Mutating a nanobody against an SCP2 domain-containing protein

The target is an SCP2 domain-containing protein from Thermoprotei: MSTFIFPSPEWAKKFCEALNNSKEYGEAGRVWVWPILFITTDLPENLRNLYPSDKPGFILDLYNGECRESRFFEDSSKADAPFVIIARFRDWVDVIQGRESPLSAFLKRKLVLVKGDMSAILRYVNAAIEMVKTAQSVGGV

The starting nanobody, numbered sequentially along its chain: QVQLVESGGGLVQAEGSLRLSCLVSGDTFSTNALGWYRQAPGKQREFVARILANGDTFYADSVRGRFTISKDNSKKTLYLQMGSLQPEDTAVYYCRLLAGREYWGQGTQVTVSS

Structure prediction before any mutation:
């Protein structure tokens, strides 16, 4: 049986499925139609052995309140999307576990938008809150 | 192997009713989101209705109150009950399953005459 941890292909797939089964995200995310690449850096030692690049990432094909596909990359340098967000492992975990809001994390540069339009992200903030709640339900952090 | 097969399309008079069915093969039916989309001539494919694994539903504003999405897990069949049909509802209707990626049926034609 596969180990289920953040970040991993299995985690990204479960997150995508959970978004599709959230009425709240289905409503809040209707205005969003762009894929997002999520990159994780500064991994703890056990994950660094899995991902020697120290920058695994996954793309969610987010569209109109749905996640149409998840794609995982052990090395995010081989990936691209119209929106790209990068954060350290511990900062992702703080957001997912509810210790830091997505908006606060962006303002403090714990989540960094390296590609895409920040004003679009700010209009998406209610959907980002629902994504975080959904990520909490996936576990593995 | 996931396959989706739509049926129930046809020609119907305005204000009439029609029920579409979509039979889904495989074991992913009950745990995943399902939906109906449509594409009118010269237009992009558009969302009609979606049903989540837990039974919650979403509708496009243009069909709310007239269409009802439902499913039967034991028959692995998705339904769209369409009422108060108008010529603007004329389109090819597609069934779709979200199970890690999108799976689409071949579509069934609905034509609403005045």
């Amino acid at each position: 049986m596969s180990t289920f941890i953040f970040p991993s292909p299995e985690w990204a797939k479960k997150f995508c499925e959970a978004l599709n089964n959230s009425k709240e995200y289905g409503e809040a995310g209707r205005v969003w139609v762009w894929p997002i690449l999520f990159i994780t850096t500064d991994l703890p030692e056990n994950l660094r052995n899995l991902y020697p690049s120290d920058k695994p990432g996954f793309i969610l094909d987010l569209y109109n309140g749905e996640c149409r596909e998840s794609r995982f990359f052990e090395d995010s340098s081989k990936a691209d999307a119209p929106f790209v967000i990068i954060a350290r492992f511990r900062d992702w975990v703080d957001v997912i576990q509810g210790r830091e809001s997505p908006l606060s994390a962006f303002l403090k540069r714990k989540l960094v938008l390296v590609k895409g339009d920040m004003s679009a992200i700010l209009r998406y903030v209610n959907a980002a809150i629902e994504m975080v709640k959904t990520a909490q339900s996936v576990g593995g952090v | 192997q996931v396959q989706l097969v739509e049926s129930g399309g046809g020609l119907v008079q305005a204000e009439g009713s029609l029920r579409l069915s979509c039979l889904v093969s495989g074991d992913t039916f009950s745990t995943n989101a399902l939906g109906w989309y449509r594409q009118a001539p010269g237009k992009q494919r558009e969302f009609v209705a979606r049903i989540l694994a837990n039974g919650d539903t979403f509708y496009a504003d243009s069909v709310r109150g007239r269409f009802t999405i439902s499913k039967d897990n034991s028959k692995k069949t998705l339904y769209l009950q369409m009422g108060s049909l108008q010529p603007e509802d004329t389109a090819v209707y597609y069934c779709r399953l979200l199970a890690g990626r999108e799976y689409w049926g071949q579509g069934t034609q609905v034509t609403v005459s005045s």

All structures and binding effects here are computed estimates that only experiments could confirm.

1. Problem: Does mutating the binder's arginine 50 to histidine and leucine 52 to histidine leave binding intact? Solution: No, predicted binding is badly impaired. In the starting CDR2 loop, Arg50 forms a salt bridge with the target's Glu66, and Leu52 rests against its Asn21 and Lys23. The mutant cannot be placed reliably. Histidine is shorter than arginine, mostly uncharged and more polar than leucine, so either mutation could be responsible.

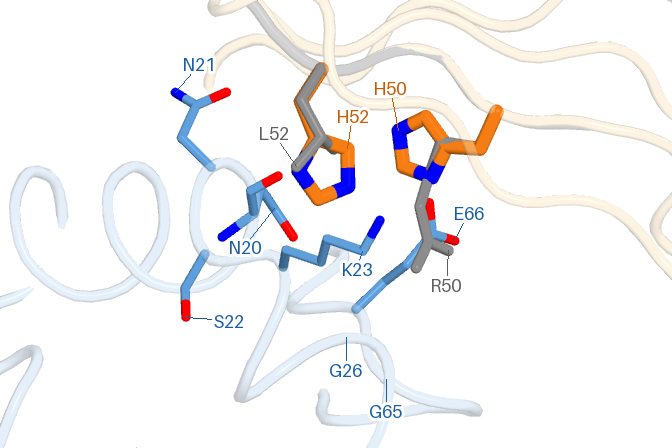
Histidines 50 and 52 overlaid on the earlier pose, with old side chains gray, new ones orange and target residues, including Asn21, Lys23 and Glu66, blue. Here and below, any dashes link polar atoms that lie close in one sampled model; only those that persist from model to model count as bonds in the text.

2. Problem: Is the mutant taking leucine 98 to aspartate, in CDR3, a stronger binder? Solution: No, it is predicted to be much weaker. Leu98 lies against the target's Asn20 and Glu66. Aspartate gives up that nonpolar surface and would put a negative charge beside Glu66, which may explain why no convincing pose emerges.

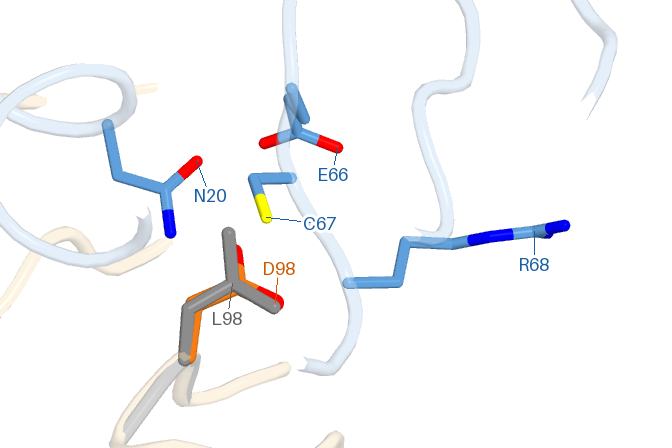
Leucine 98 to aspartate, overlaid on the earlier pose near target Asn20 and Glu66.

3. Problem: Would mutating alanine 53 to glutamate and arginine 96 to histidine improve our hit? Solution: No, the prediction is a major setback. Ala53 in CDR2 hydrogen-bonds through its backbone to the target's Asn21, while Arg96 in CDR3 makes a second salt bridge to Glu66. Crowding at 53 or the lost charge at 96 could each leave the pose uncertain.

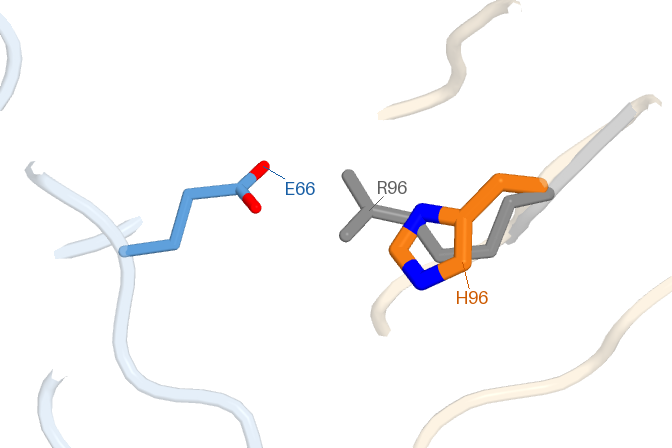
Arginine 96 to histidine, overlaid on the earlier pose near target Glu66.

4. Problem: Does binding survive mutating phenylalanine 58 to tyrosine and leucine 98 to methionine? Solution: No, modelled binding falls sharply, with no dependable pose. Phe58 in CDR2 covers the target's helical Lys23, Gly26 and Glu27. Tyrosine adds a hydroxyl there, while methionine puts a flexible chain where Leu98 meets Asn20 and Glu66. Both mutations look mild, and their effects cannot be separated.

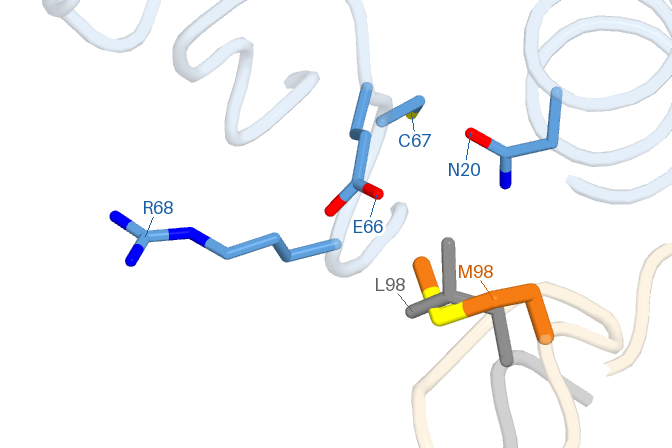
Leucine 98 to methionine beside target Asn20 and Glu66.

5. Problem: Does the leucine 52 to arginine mutant bind more strongly? Solution: No, it is expected to bind far more weakly, and its position is unresolved. Leucine's compact side chain fits against the target's Asn21 and Lys23. Arginine probably spoils that fit and brings a positive charge close to the lysine.

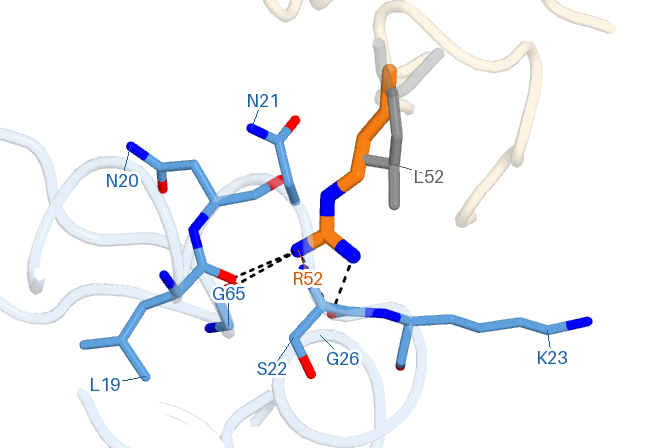
Leucine 52 to arginine near target Asn21 and Lys23.

6. Problem: Would we gain by mutating aspartate 56 to serine and phenylalanine 58 to valine? Solution: No, this is a large predicted step back. Both original CDR2 residues touch the target's Lys23, and Phe58 also reaches Gly26 and Glu27. The mutant has no trustworthy pose, perhaps because valine is too small to cover this stretch of helix.

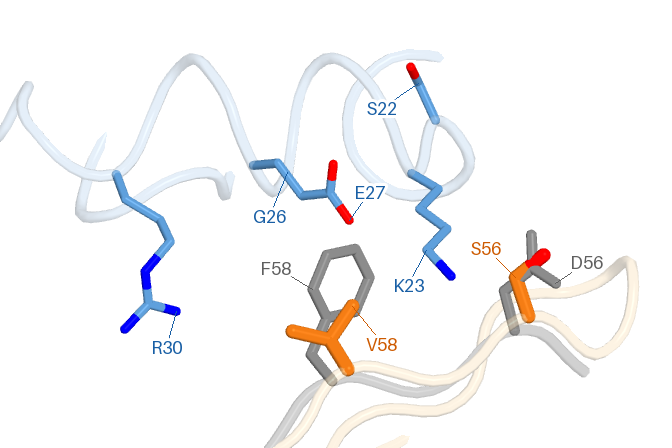
Serine 56 and valine 58 near target Lys23, Gly26 and Glu27.

7. Problem: Does mutating glutamate 102 to aspartate preserve binding? Solution: No, predicted binding is impaired. Glu102 in CDR3 leans on Arg68 in a target strand. Aspartate keeps the charge but is one carbon shorter, and the pose becomes doubtful, suggesting that reach matters here.

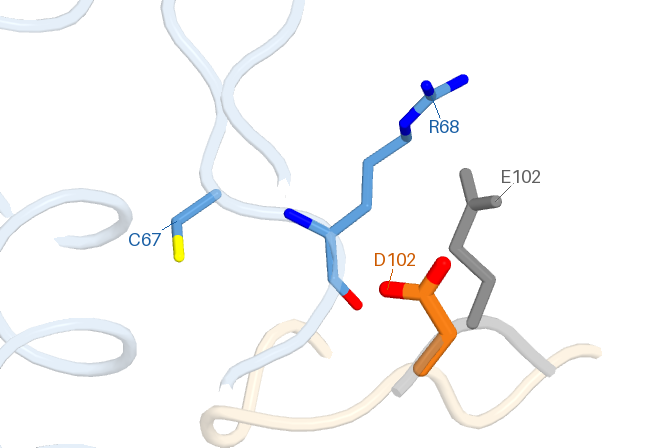
Glutamate 102 to aspartate beside target Arg68.

8. Problem: Is the leucine 98 to isoleucine mutant a tighter binder? Solution: No, it is computed to be much weaker and cannot be confidently positioned. Isoleucine is just as large and nonpolar, but branches nearer the backbone. The spot against the target's Asn20 and Glu66 seems to select for shape.

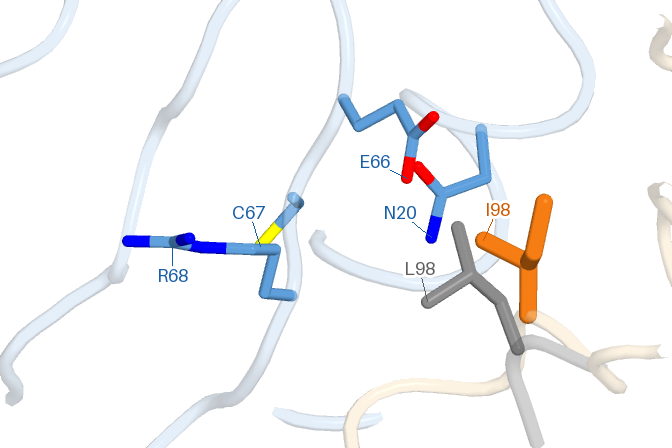
Leucine 98 to isoleucine near target Asn20 and Glu66.

9. Problem: Would mutating arginine 50 to tyrosine and phenylalanine 58 to tyrosine beat the best design so far? Solution: No, it is a severe predicted setback, without a credible pose. Tyr50 cannot keep the salt bridge to the target's Glu66, and Tyr58 enlarges the ring facing Lys23, Gly26 and Glu27. Either might be the cause.

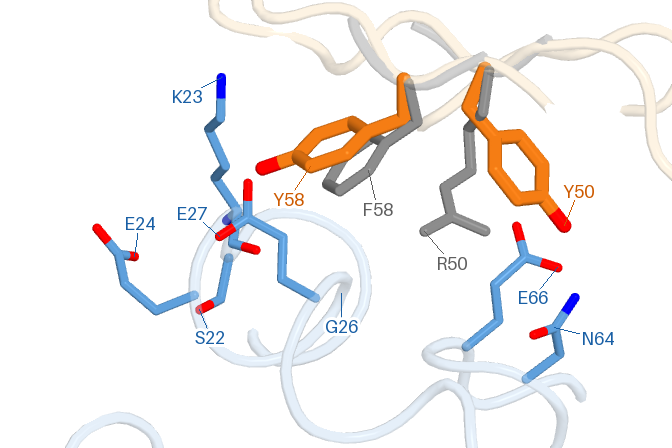
Tyrosines 50 and 58, overlaid on the earlier pose near target Lys23, Glu27 and Glu66.

10. Problem: Does binding hold up after mutating arginine 96 to asparagine and leucine 98 to isoleucine? Solution: No, the modelled loss is large and the pose unclear. Asparagine removes Arg96's charge pairing with the target's Glu66. But isoleucine 98 is already very costly alone, so we learn little about position 96.

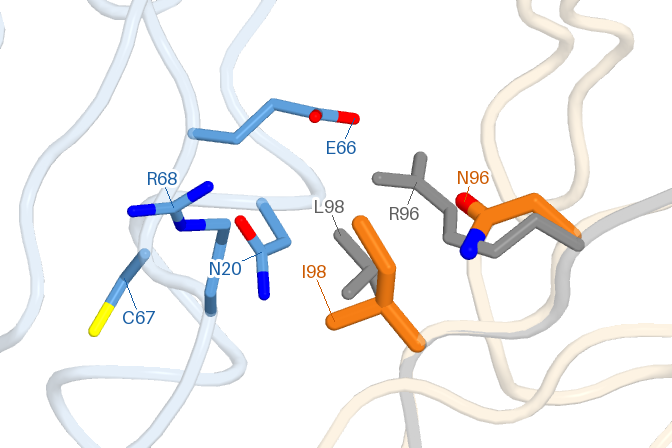
Asparagine 96 and isoleucine 98, overlaid on the earlier pose near target Asn20 and Glu66.

11. Problem: Does mutating leucine 52 to proline and glutamate 102 to tyrosine give a stronger binder? Solution: No, a far weaker one is predicted, with no settled pose. Proline may distort CDR2 where Leu52 meets the target's Asn21 and Lys23, while tyrosine puts a bulky ring where Glu102 meets Arg68. Neither can be singled out.

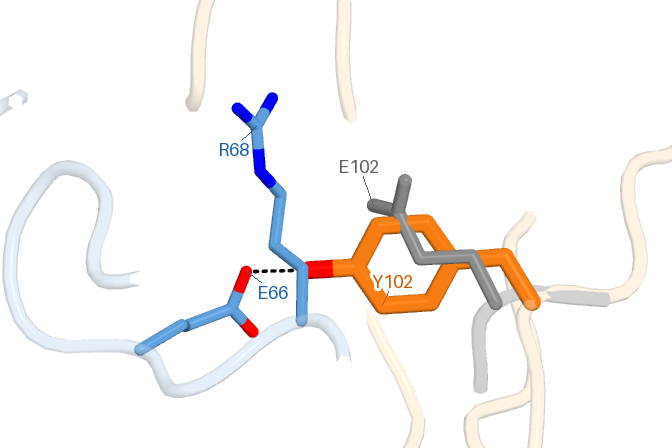
Glutamate 102 to tyrosine near target Glu66 and Arg68.

12. Problem: Would our hit benefit from mutating alanine 33 to serine and arginine 50 to tyrosine? Solution: No, expected binding drops steeply, and the placement is unreliable. Ala33 in CDR1 only grazes the target's Asn20 and Asn21. Losing Arg50's long, charged side chain beside Glu66 seems the likelier cause, though it is never tested alone.

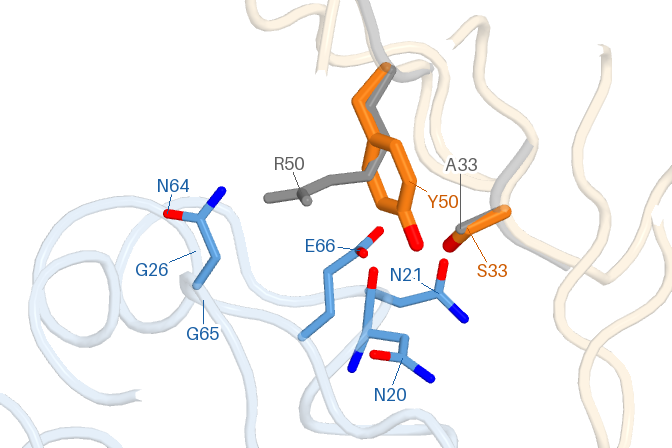
Serine 33 and tyrosine 50, overlaid on the earlier pose near target Asn20, Asn21 and Glu66.

13. Problem: Does mutating aspartate 56 to serine and phenylalanine 58 to isoleucine leave binding intact? Solution: Yes, and predicted binding improves. Ser56 still touches the target's Lys23, while Ile58 lets go of it but keeps Gly26 and Glu27. Elsewhere, binder Asn54 gains a hydrogen bond to the backbone of Asn21, and binder Glu102 a salt bridge with Arg68. Mutant 6 differs only in having valine at 58, so isoleucine's extra carbon appears to matter, although serine's share is unknown. Both mutations carry forward.

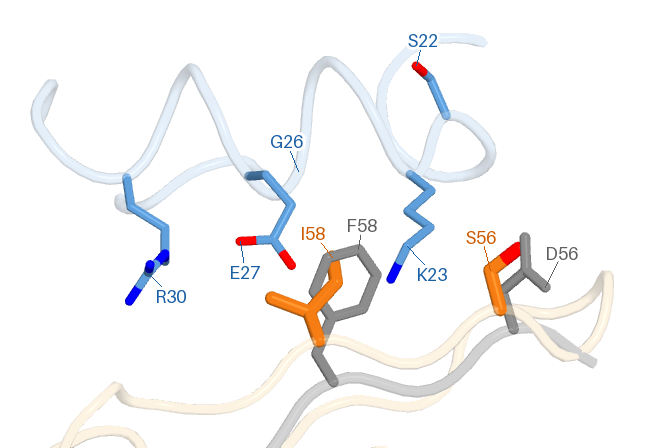
Serine 56 and isoleucine 58 near target Lys23, Gly26 and Glu27.

14. Problem: Is the glycine 100 to aspartate mutant, in CDR3, a stronger binder? Solution: Yes, it is predicted to be much stronger. Gly100 hardly brushes the target's Arg68. Asp100 instead settles against the helical Lys13 and Cys16 and hydrogen-bonds to strand residue Ser70 through both side chain and backbone. This new anchor apparently outweighs the like charge of nearby Glu17.

The pose also shifts. Binder Thr31 gains a backbone hydrogen bond to Asn21, and Ala33 and Tyr37 now press against Asn20 and Glu66, respectively. Binder Arg50 and Asn54 lose hydrogen bonds to the target's backbone, and Ser56 leaves Lys23. Asp100 joins the best design so far.

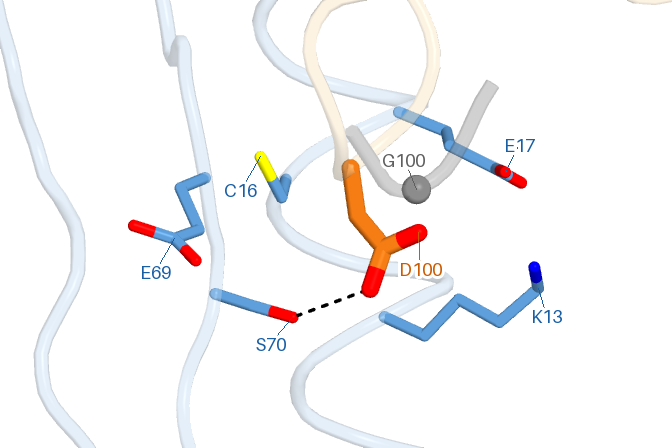
Glycine 100 to aspartate near target Lys13, Cys16, Glu17 and Ser70, with the old binder overlaid on the new pose.

15. Problem: Would mutating alanine 99 to valine and glutamate 102 to glutamine improve on the best design so far? Solution: Yes, the prediction is an improvement. Ala99's backbone hydrogen bond to the target's Asn20 gives way to Val99's glancing contacts with Glu17, Asn20, Cys67 and Arg68. Gln102 keeps glutamate's length and stays against Arg68 without a charge. Binder Arg50 gains a hydrogen bond to the backbone of target Gly65, and binder Asp61 pairs with target Arg30, though binder Arg64 brings a like charge nearby. The contacts do not show which mutation helps, and both are kept.

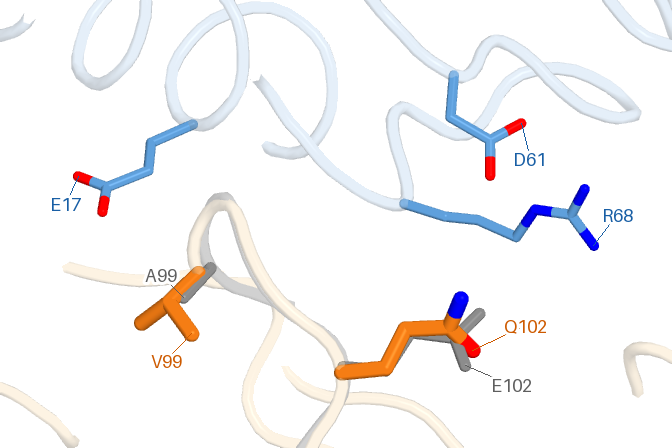
Valine 99 and glutamine 102 near target Glu17, Asp61 and Arg68.

16. Problem: Does binding withstand mutating arginine 96 to asparagine and aspartate 100 to glutamine? Solution: No, computed binding suffers heavily, and no firm pose remains. Arg96 holds the target's Glu66 and the backbone of Arg68, while Asp100 now has a salt bridge to Lys13 alongside its bonds to Ser70. Neutral amides can form neither salt bridge, which probably hurts, but the blame cannot be divided.

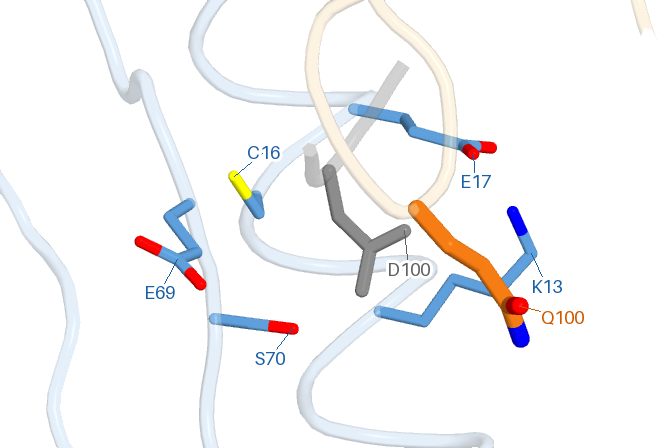
Aspartate 100 to glutamine, overlaid on the earlier pose near target Lys13 and Ser70.

17. Problem: Does the leucine 98 to phenylalanine mutant bind more tightly? Solution: No, it is predicted to be far weaker. Phe98 still contacts the target's Asn20 and Glu66, but leucine's backbone hydrogen bond to Asn20 is gone. Binder Ala33 also loses Asn20, and Arg96 its bond to Arg68's backbone. The larger ring seems to wedge its neighbors away.

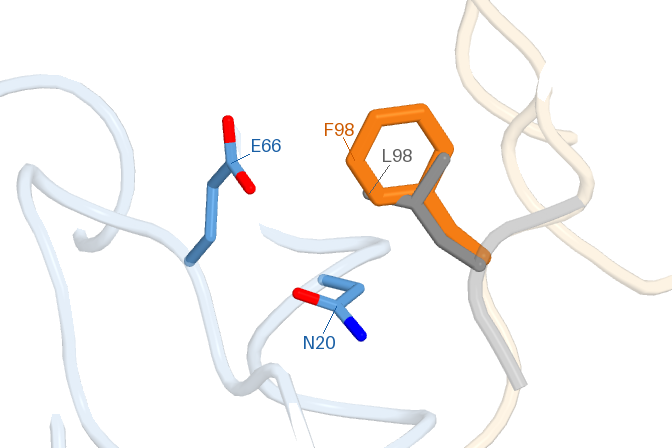
Leucine 98 to phenylalanine beside target Asn20 and Glu66.

The best design overall is mutant 15, which carries Ser56, Ile58, Val99, Asp100 and Gln102. It has a confidently modelled interface and far better predicted binding than the start: QVQLVESGGGLVQAEGSLRLSCLVSGDTFSTNALGWYRQAPGKQREFVARILANGSTIYADSVRGRFTISKDNSKKTLYLQMGSLQPEDTAVYYCRLLVDRQYWGQGTQVTVSS

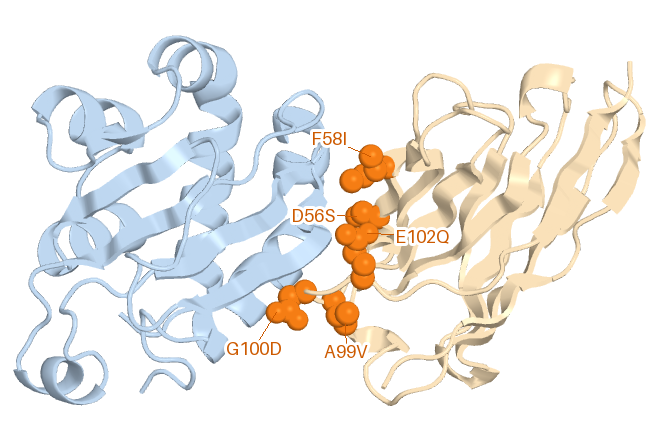
The final complex, with the target pale blue, the binder pale orange and the mutated side chains as orange spheres.

What does this target want? The predictions favor a binder that spans the helical Asn20, Asn21 and Lys23 and the strand from Glu66 to Ser70. In CDR3, they favor leucine at 98, a long positive side chain at 96 facing Glu66, and aspartate at 100, whose bonds to Ser70 and Lys13 suit this site and whose introduction gives the largest predicted gain. In CDR2, they favor arginine at 50, which ends up bonding to the target's backbone, a compact nonpolar leucine at 52, and isoleucine at 58 alongside Ser56. Position 102 appears to need enough reach for Arg68, though not necessarily a charge. The binder's Thr31, Tyr37 and Ala53 add hydrogen bonds.

The predictions argue against reshaping Leu98, putting a positive charge at 52 or shortening 102. Replacing either arginine, or using valine or tyrosine at 58, also looks risky, though those mutations are only tested in pairs.